Q: The target is the AP complex subunit sigma from Hamiltosporidium, possibly just one domain of it: MILKILGFNRKKEIRITRTYFKISIDDKTIIKEILLLKEPDKIIKKEKFTILFEKFASIILCFVVDNSENLFYISNAMNTFVIVLDKYFKRVCELNLIYSFDKVHYLLDNYICNGKVIETDEITILNKMNIFQEKILNEKY

The starting design is a 65-residue minibinder: PPHYLSEKKMRIVLNDLVSAFKRNGYSEKTREKARKAFDKLLKSGKKFTYYEFRQEILKQAFGVN

Co-folded model of the target and the binder:
Amino acid sequence: MILKILGFNRKKEIRITRTYFKISIDDKTIIKEILLLKEPDKIIKKEKFTILFEKFASIILCFVVDNSENLFYISNAMNTFVIVLDKYFKRVCELNLIYSFDKVHYLLDNYICNGKVIETDEITILNKMNIFQEKILNEKY
Amino acid sequence: PPHYLSEKKMRIVLNDLVSAFKRNGYSEKTREKARKAFDKLLKSGKKFTYYEFRQEILKQAFGVN
């Protein structure tokens, strides 16, 4: 089960955050531990959870998962998230994560439910993203 | 002519953004920055379209320069 998703820049500023289940470690501690490591795409194994992280778009993306998870499946899930964001924004950048933060979280809603990956097909995820944008505009303004 | 938001609609947009910050686990500091930005924009007397208003709120909430 995925417990938390965190995206942050080198200034430790949070750009993506989602918590599915509470964990014993706070965001500041996670960020500090990752920034102390010099290696990209690193795994940090803890007693009750595992931290996977990788770089994209000038930020570090982090998935915190319970120790029962298949790390290859989680790594593929992280890669799919980055690929879909990159395709949606046509070269995703940090400003996209800021000014379209709600679209990023909508993508997570179509992709991960209660800490479980519910979709693996990039095209299906992208199609749902376009539908959501139209619905929001028509309903509110 | 551009579709400027009324003050009522600006409050709706702000409340939706603040709710989205809270639901997605962003800090109270982020929500506080968004509310302070709203107060400043209202006091300015400027008119904003939806996208202009949203963009200014997010710029301040995330601390973009």

Where do they meet?

A: The binder's first and third helices and adjoining loops cover target I98, Y99, F101, D102 and H105, reaching the target's R15–R18 strand and its terminal K140 and Y141. Every structure and effect on binding here comes from computation, not experiment.

Q: What is the expected affinity change for the binder substitutions R23->I and L58->Q?

A: A large decrease, with no reliable pose. In helix 3, L58 rests against target Y99 and F101, while R23 in helix 1 has no steady partner. Polar glutamine probably suits those rings poorly, though neither substitution is isolated.

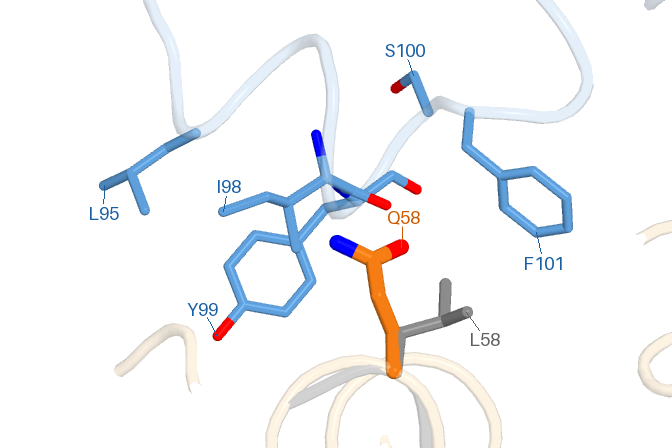
L58->Q overlaid on the earlier pose near target Y99 and F101, with the old side chain gray, the new orange and target residues blue. Throughout, dashed lines are the polar contacts of just the one model drawn; a bond that most other predictions lack is treated as absent in the text.

Q: Claim: Y26->R with Q55->L beats the incumbent, our best design so far. Agree or disagree?

A: Disagree; predicted binding is far worse, and the binder cannot be placed confidently. Loop residue Y26 hydrogen-bonds to target H105 and the R15 backbone, and lies against target T17, F101 and H105. Arginine probably cannot reproduce that fit, although Q55's contact with target Y99 may also matter.

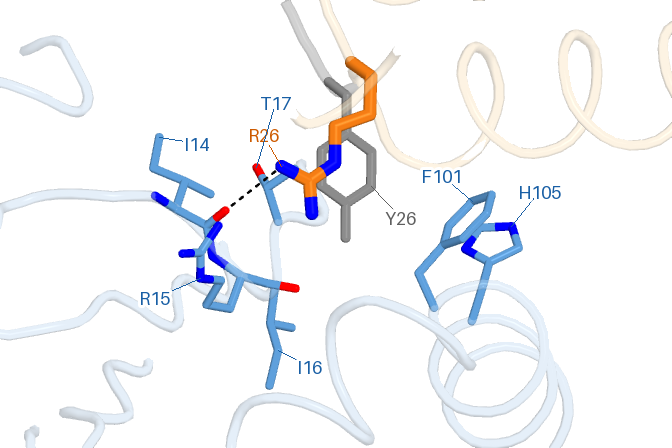
Y26->R beside target R15, T17, F101 and H105.

Q: Tell me plainly whether A20->I with G25->A helps or harms.

A: Neither, really, in the prediction. In helix 1, isoleucine extends alanine's contact with target F101 to D102 and H105, while loop position 25 loses a faint touch on target T17.

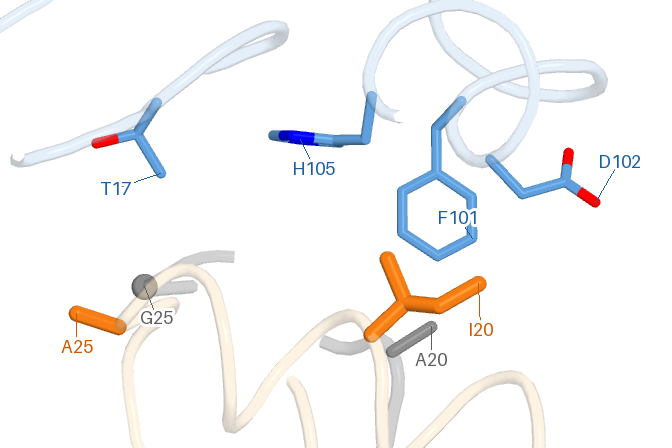
A20->I and G25->A with target T17, F101, D102 and H105.

Q: Any binding benefit from V13->F with Y26->R?

A: None. It's a large predicted liability, leaving no dependable pose. V13 in helix 1 normally touches target Y141, where phenylalanine might crowd, but the recurrence of Y26->R makes it the likelier cause.

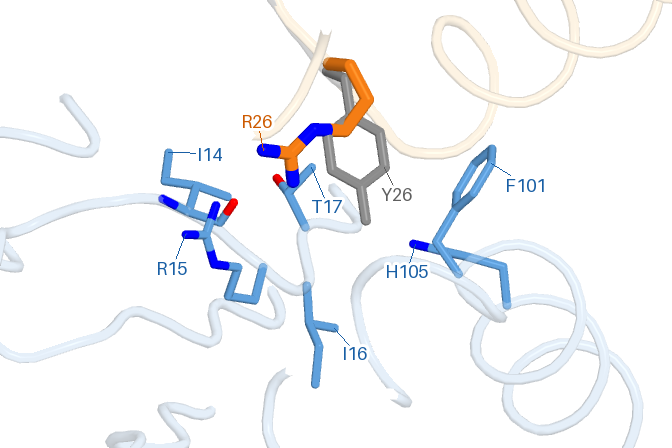
Y26->R overlaid on the earlier pose, near target R15, T17, F101 and H105.

Q: How should affinity change with I12->K and Q55->N?

A: It is expected to increase, and this design becomes the incumbent. In helix 1, K12 reaches target Y141, where isoleucine has no lasting contact; N55 keeps glutamine's contact with target Y99. Lysine's longer reach may help, but the credit belongs to the pair.

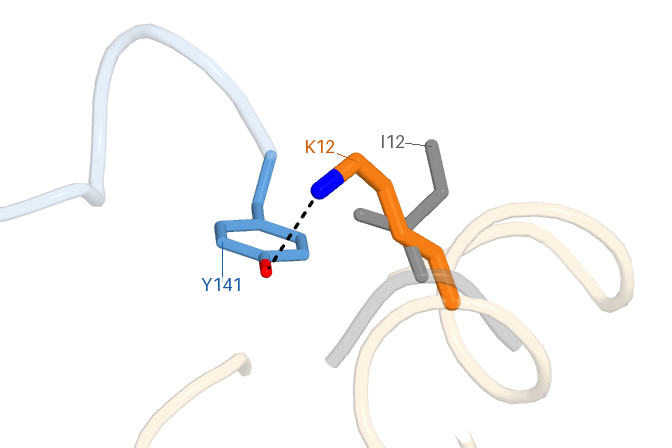
I12->K beside target Y141.

Q: Claim: N24->L with Y51->R binds better than the incumbent. Agree?

A: Disagree; it's computed to be about equal. At the end of helix 1, leucine trades hydrogen bonds to target R18 and H105 for packing against F101 and H105. In helix 3, R51 gains a salt bridge to target E134, but binder Y26 loses contacts. The changes may cancel.

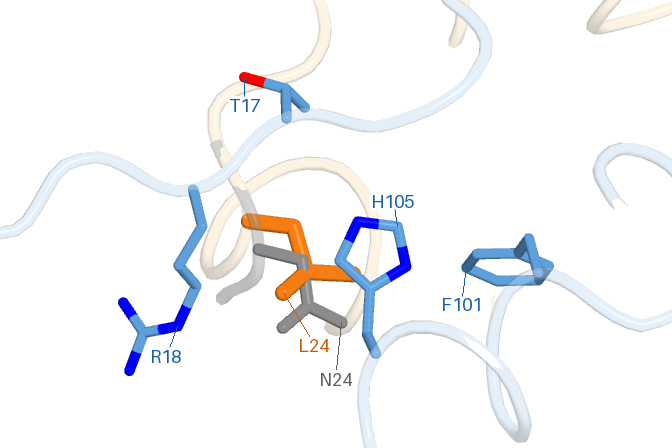
N24->L among target T17, R18, F101 and H105.

Q: Does N24->D with N55->W help or harm?

A: It harms predicted binding. D24 forms a salt bridge with target R18, and W55 spreads across target L95, I98 and Y99. However, binder Y26 loses its hydrogen bond to target H105, and binder K59 leaves target Y99. These contacts don't clearly explain the decline.

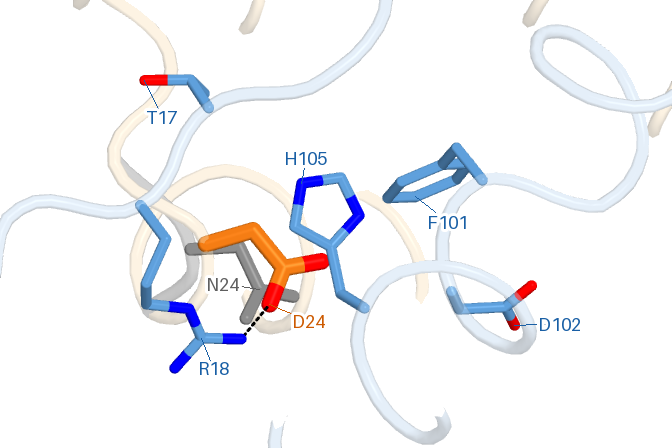
N24->D near target R18 and H105.

Q: Any benefit from Y26->V with V64->R?

A: None; the modelled penalty is large and the pose uncertain. Valine lacks tyrosine's reach and hydroxyl, while arginine puts charge where loop residue V64 meets the target's nonpolar I98. Either could be responsible.

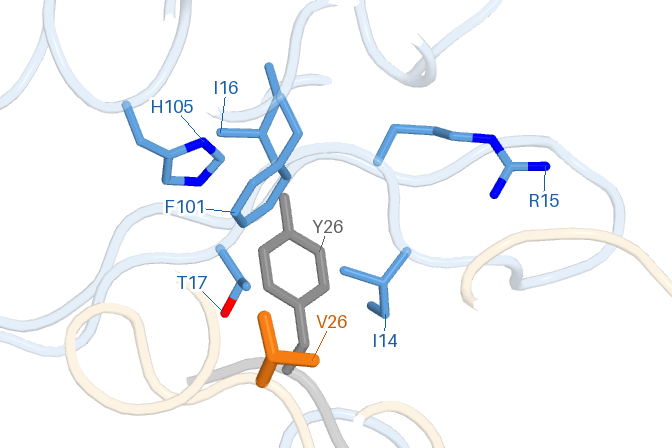
Y26->V beside target R15, T17, F101 and H105.

Q: What affinity change is expected from K12->R?

A: None to speak of. The side chain shifts from target Y141 to K140, and binder N24 and Y26 lose their hydrogen bonds to target H105. Lysine stays.

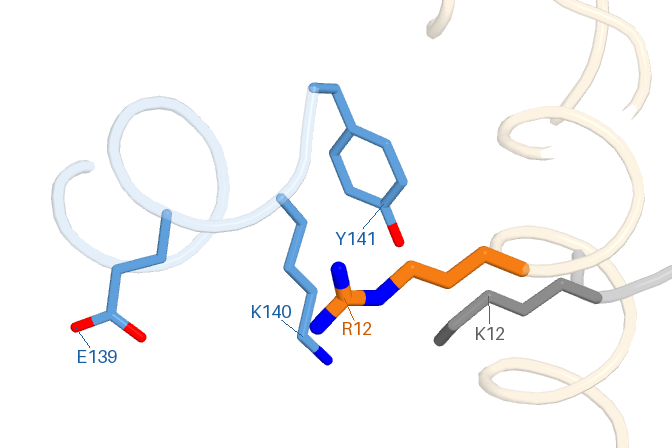
K12->R with target E139, K140 and Y141.

Q: Claim: F21->Y makes a better binder. Agree or disagree?

A: Disagree; it is predicted to bind far worse. Either ring meets target F101 from helix 1, but with tyrosine, binder N24 and Y26 lose hydrogen bonds to target H105, as does binder F62 to target R15. The added hydroxyl seemingly disturbs a snug nonpolar fit.

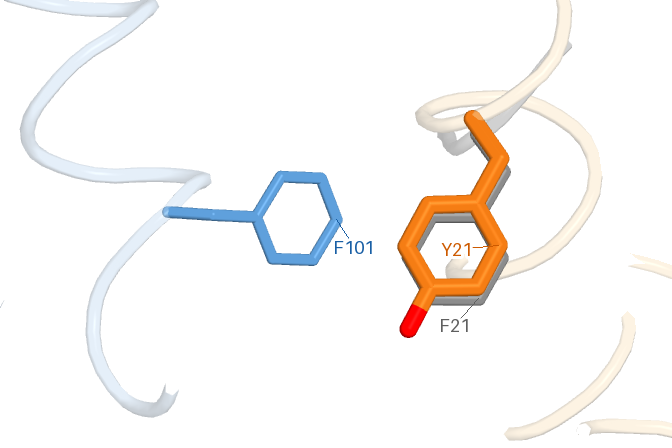
F21->Y against target F101.

Q: Plainly, does A20->I alone help or harm?

A: It helps predicted binding and joins the incumbent. Isoleucine covers target F101, D102 and H105, probably filling space alanine leaves open. Binder Y26 gains a hydrogen bond to the target's T17 backbone, and binder Y50 and Y51 engage target I136 and Q133. Its earlier neutral showing could reflect G25->A or the different background.

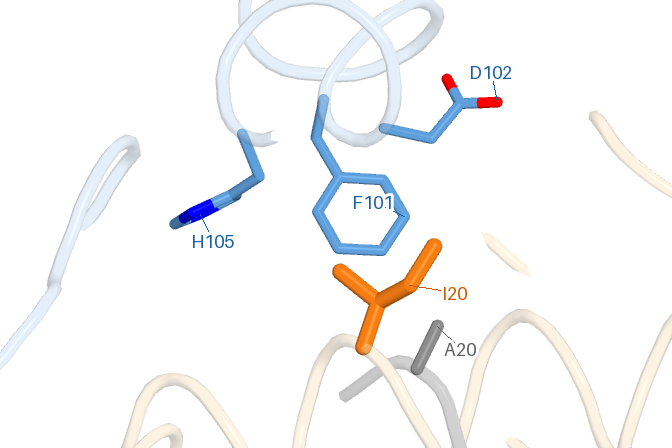
A20->I with target F101, D102 and H105.

Q: Any binding benefit from N55->S?

A: No predicted benefit, no harm. Serine still touches target Y99, though binder Y51 loses its hydrogen bond to target Q133.

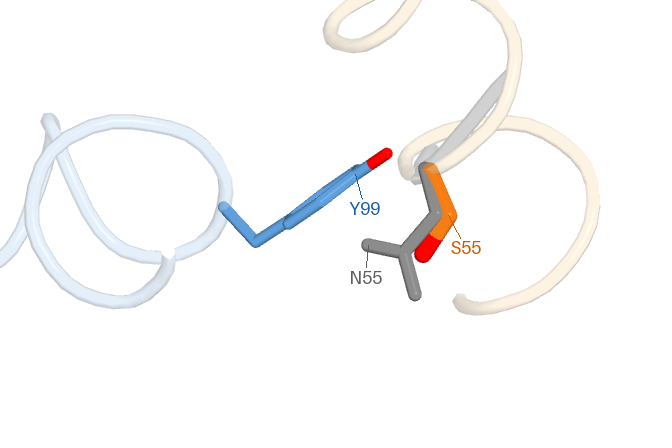
N55->S beside target Y99.

Q: What is the expected affinity change for I20->Y with K59->W?

A: A large decrease. Y20 keeps target F101 but loses D102 and H105, while W59 in helix 3 touches target L95 as well as Y99. The contacts recently gained by binder Y26, Y50 and Y51 disappear. One or both rings may be too bulky.

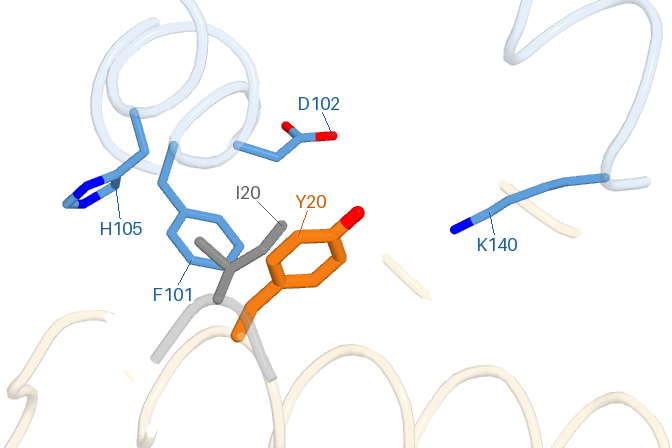
I20->Y near target F101, D102 and H105.

Q: Claim: K12->R with L17->I improves on the incumbent. Agree?

A: Agree, modelled binding is better, and both are carried forward. K12 has no stable contact by this stage, whereas R12 lies against target K140 and Y141. In helix 1, I17 keeps leucine's contact with target F101. Since K12->R alone is neutral in an earlier background, isoleucine's shape or the combination may matter.

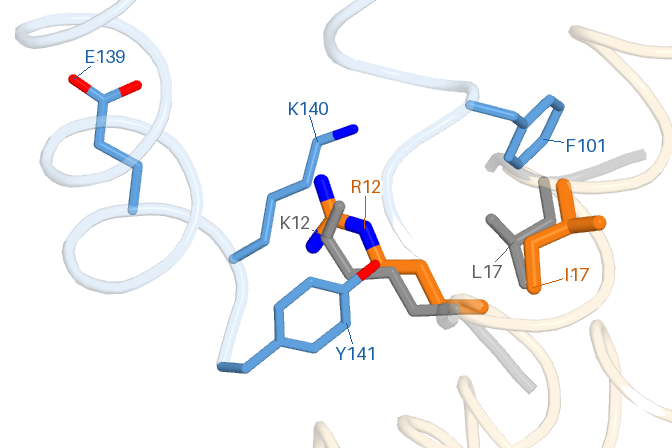
K12->R and L17->I with target F101, K140 and Y141.

Q: Tell me whether K9->Q with R54->H helps or harms.

A: It greatly harms predicted binding. From helix 3, R54 makes a salt bridge to target D102 and a hydrogen bond to the target's Y99 backbone; shorter, mostly neutral histidine only grazes them. Binder position 9 is marginal either way, so R54->H is the likelier cause.

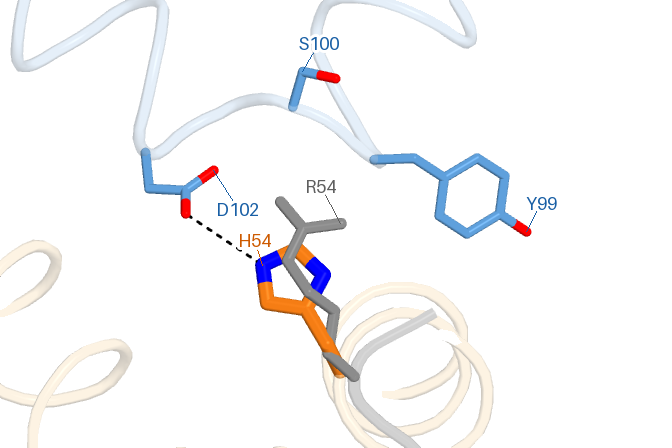
R54->H beside target Y99, S100 and D102.

Q: Any benefit from H3->K with L58->V?

A: Neither benefit nor harm is predicted. Unlike histidine, K3 in the opening loop engages target Y141, including its backbone. V58 retains target Y99 and F101 and adds I98. Hydrogen bonds lost by binder Y26 and Y51 may offset these gains.

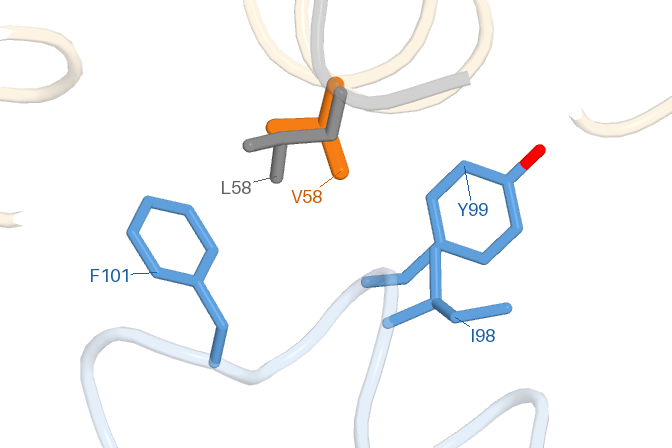
L58->V against target I98, Y99 and F101.

Q: And the expected affinity change for H3->K with L42->I?

A: Essentially none. K3 again hydrogen-bonds to the target's Y141 backbone, while binder Y51 loses its bond to target Q133. Position 42, in helix 2, has no steady target partner either way.

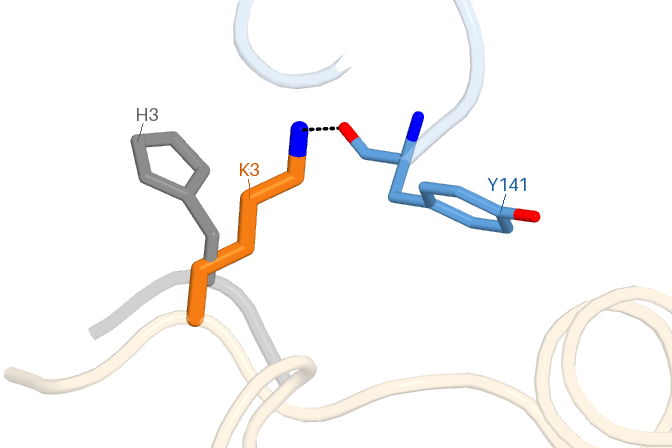
H3->K beside target Y141.

Q: Claim: R12->P with F62->W binds better. Agree or disagree?

A: Disagree; computed binding is far worse. Proline gives up target K140 and Y141 and may distort helix 1, where V13, D16 and I17 also lose contacts. In helix 3, W62 still meets target R15, I98 and F101 but loses the backbone hydrogen bond to R15. Both could contribute.

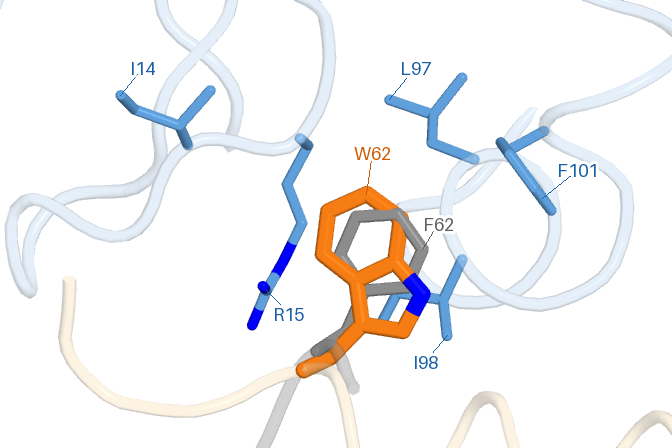
F62->W among target R15, I98 and F101.

Q: Which design is best overall?

A: The one carrying I12->R, L17->I, A20->I and Q55->N, with a confidently modelled interface and far better predicted binding than the start: PPHYLSEKKMRRVLNDIVSIFKRNGYSEKTREKARKAFDKLLKSGKKFTYYEFRNEILKQAFGVN

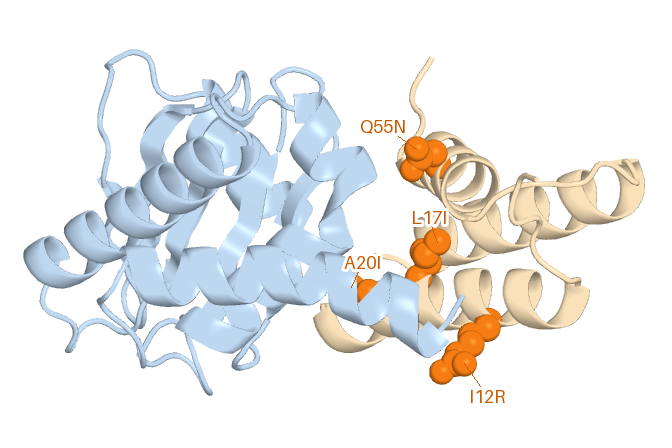
The final complex, with the target pale blue, the binder pale orange and side chains changed from the start as orange spheres.

Q: What does this target want from a binder?

A: The predictions favor close nonpolar packing around target I98, Y99 and F101: binder isoleucines at 17 and 20, phenylalanines at 21 and 62, and leucine or valine at 58. Around that patch, they favor binder Y26 against the target strand, R54 paired with target D102, and R12 and D16 at target K140 and Y141. A small polar residue suffices at binder position 55.

They most directly disfavor a hydroxyl on binder F21. Paired substitutions also caution against replacing Y26 or R54, polarity at 58, proline in helix 1, and bulky rings at 20, 55 or 59, even where those add contacts.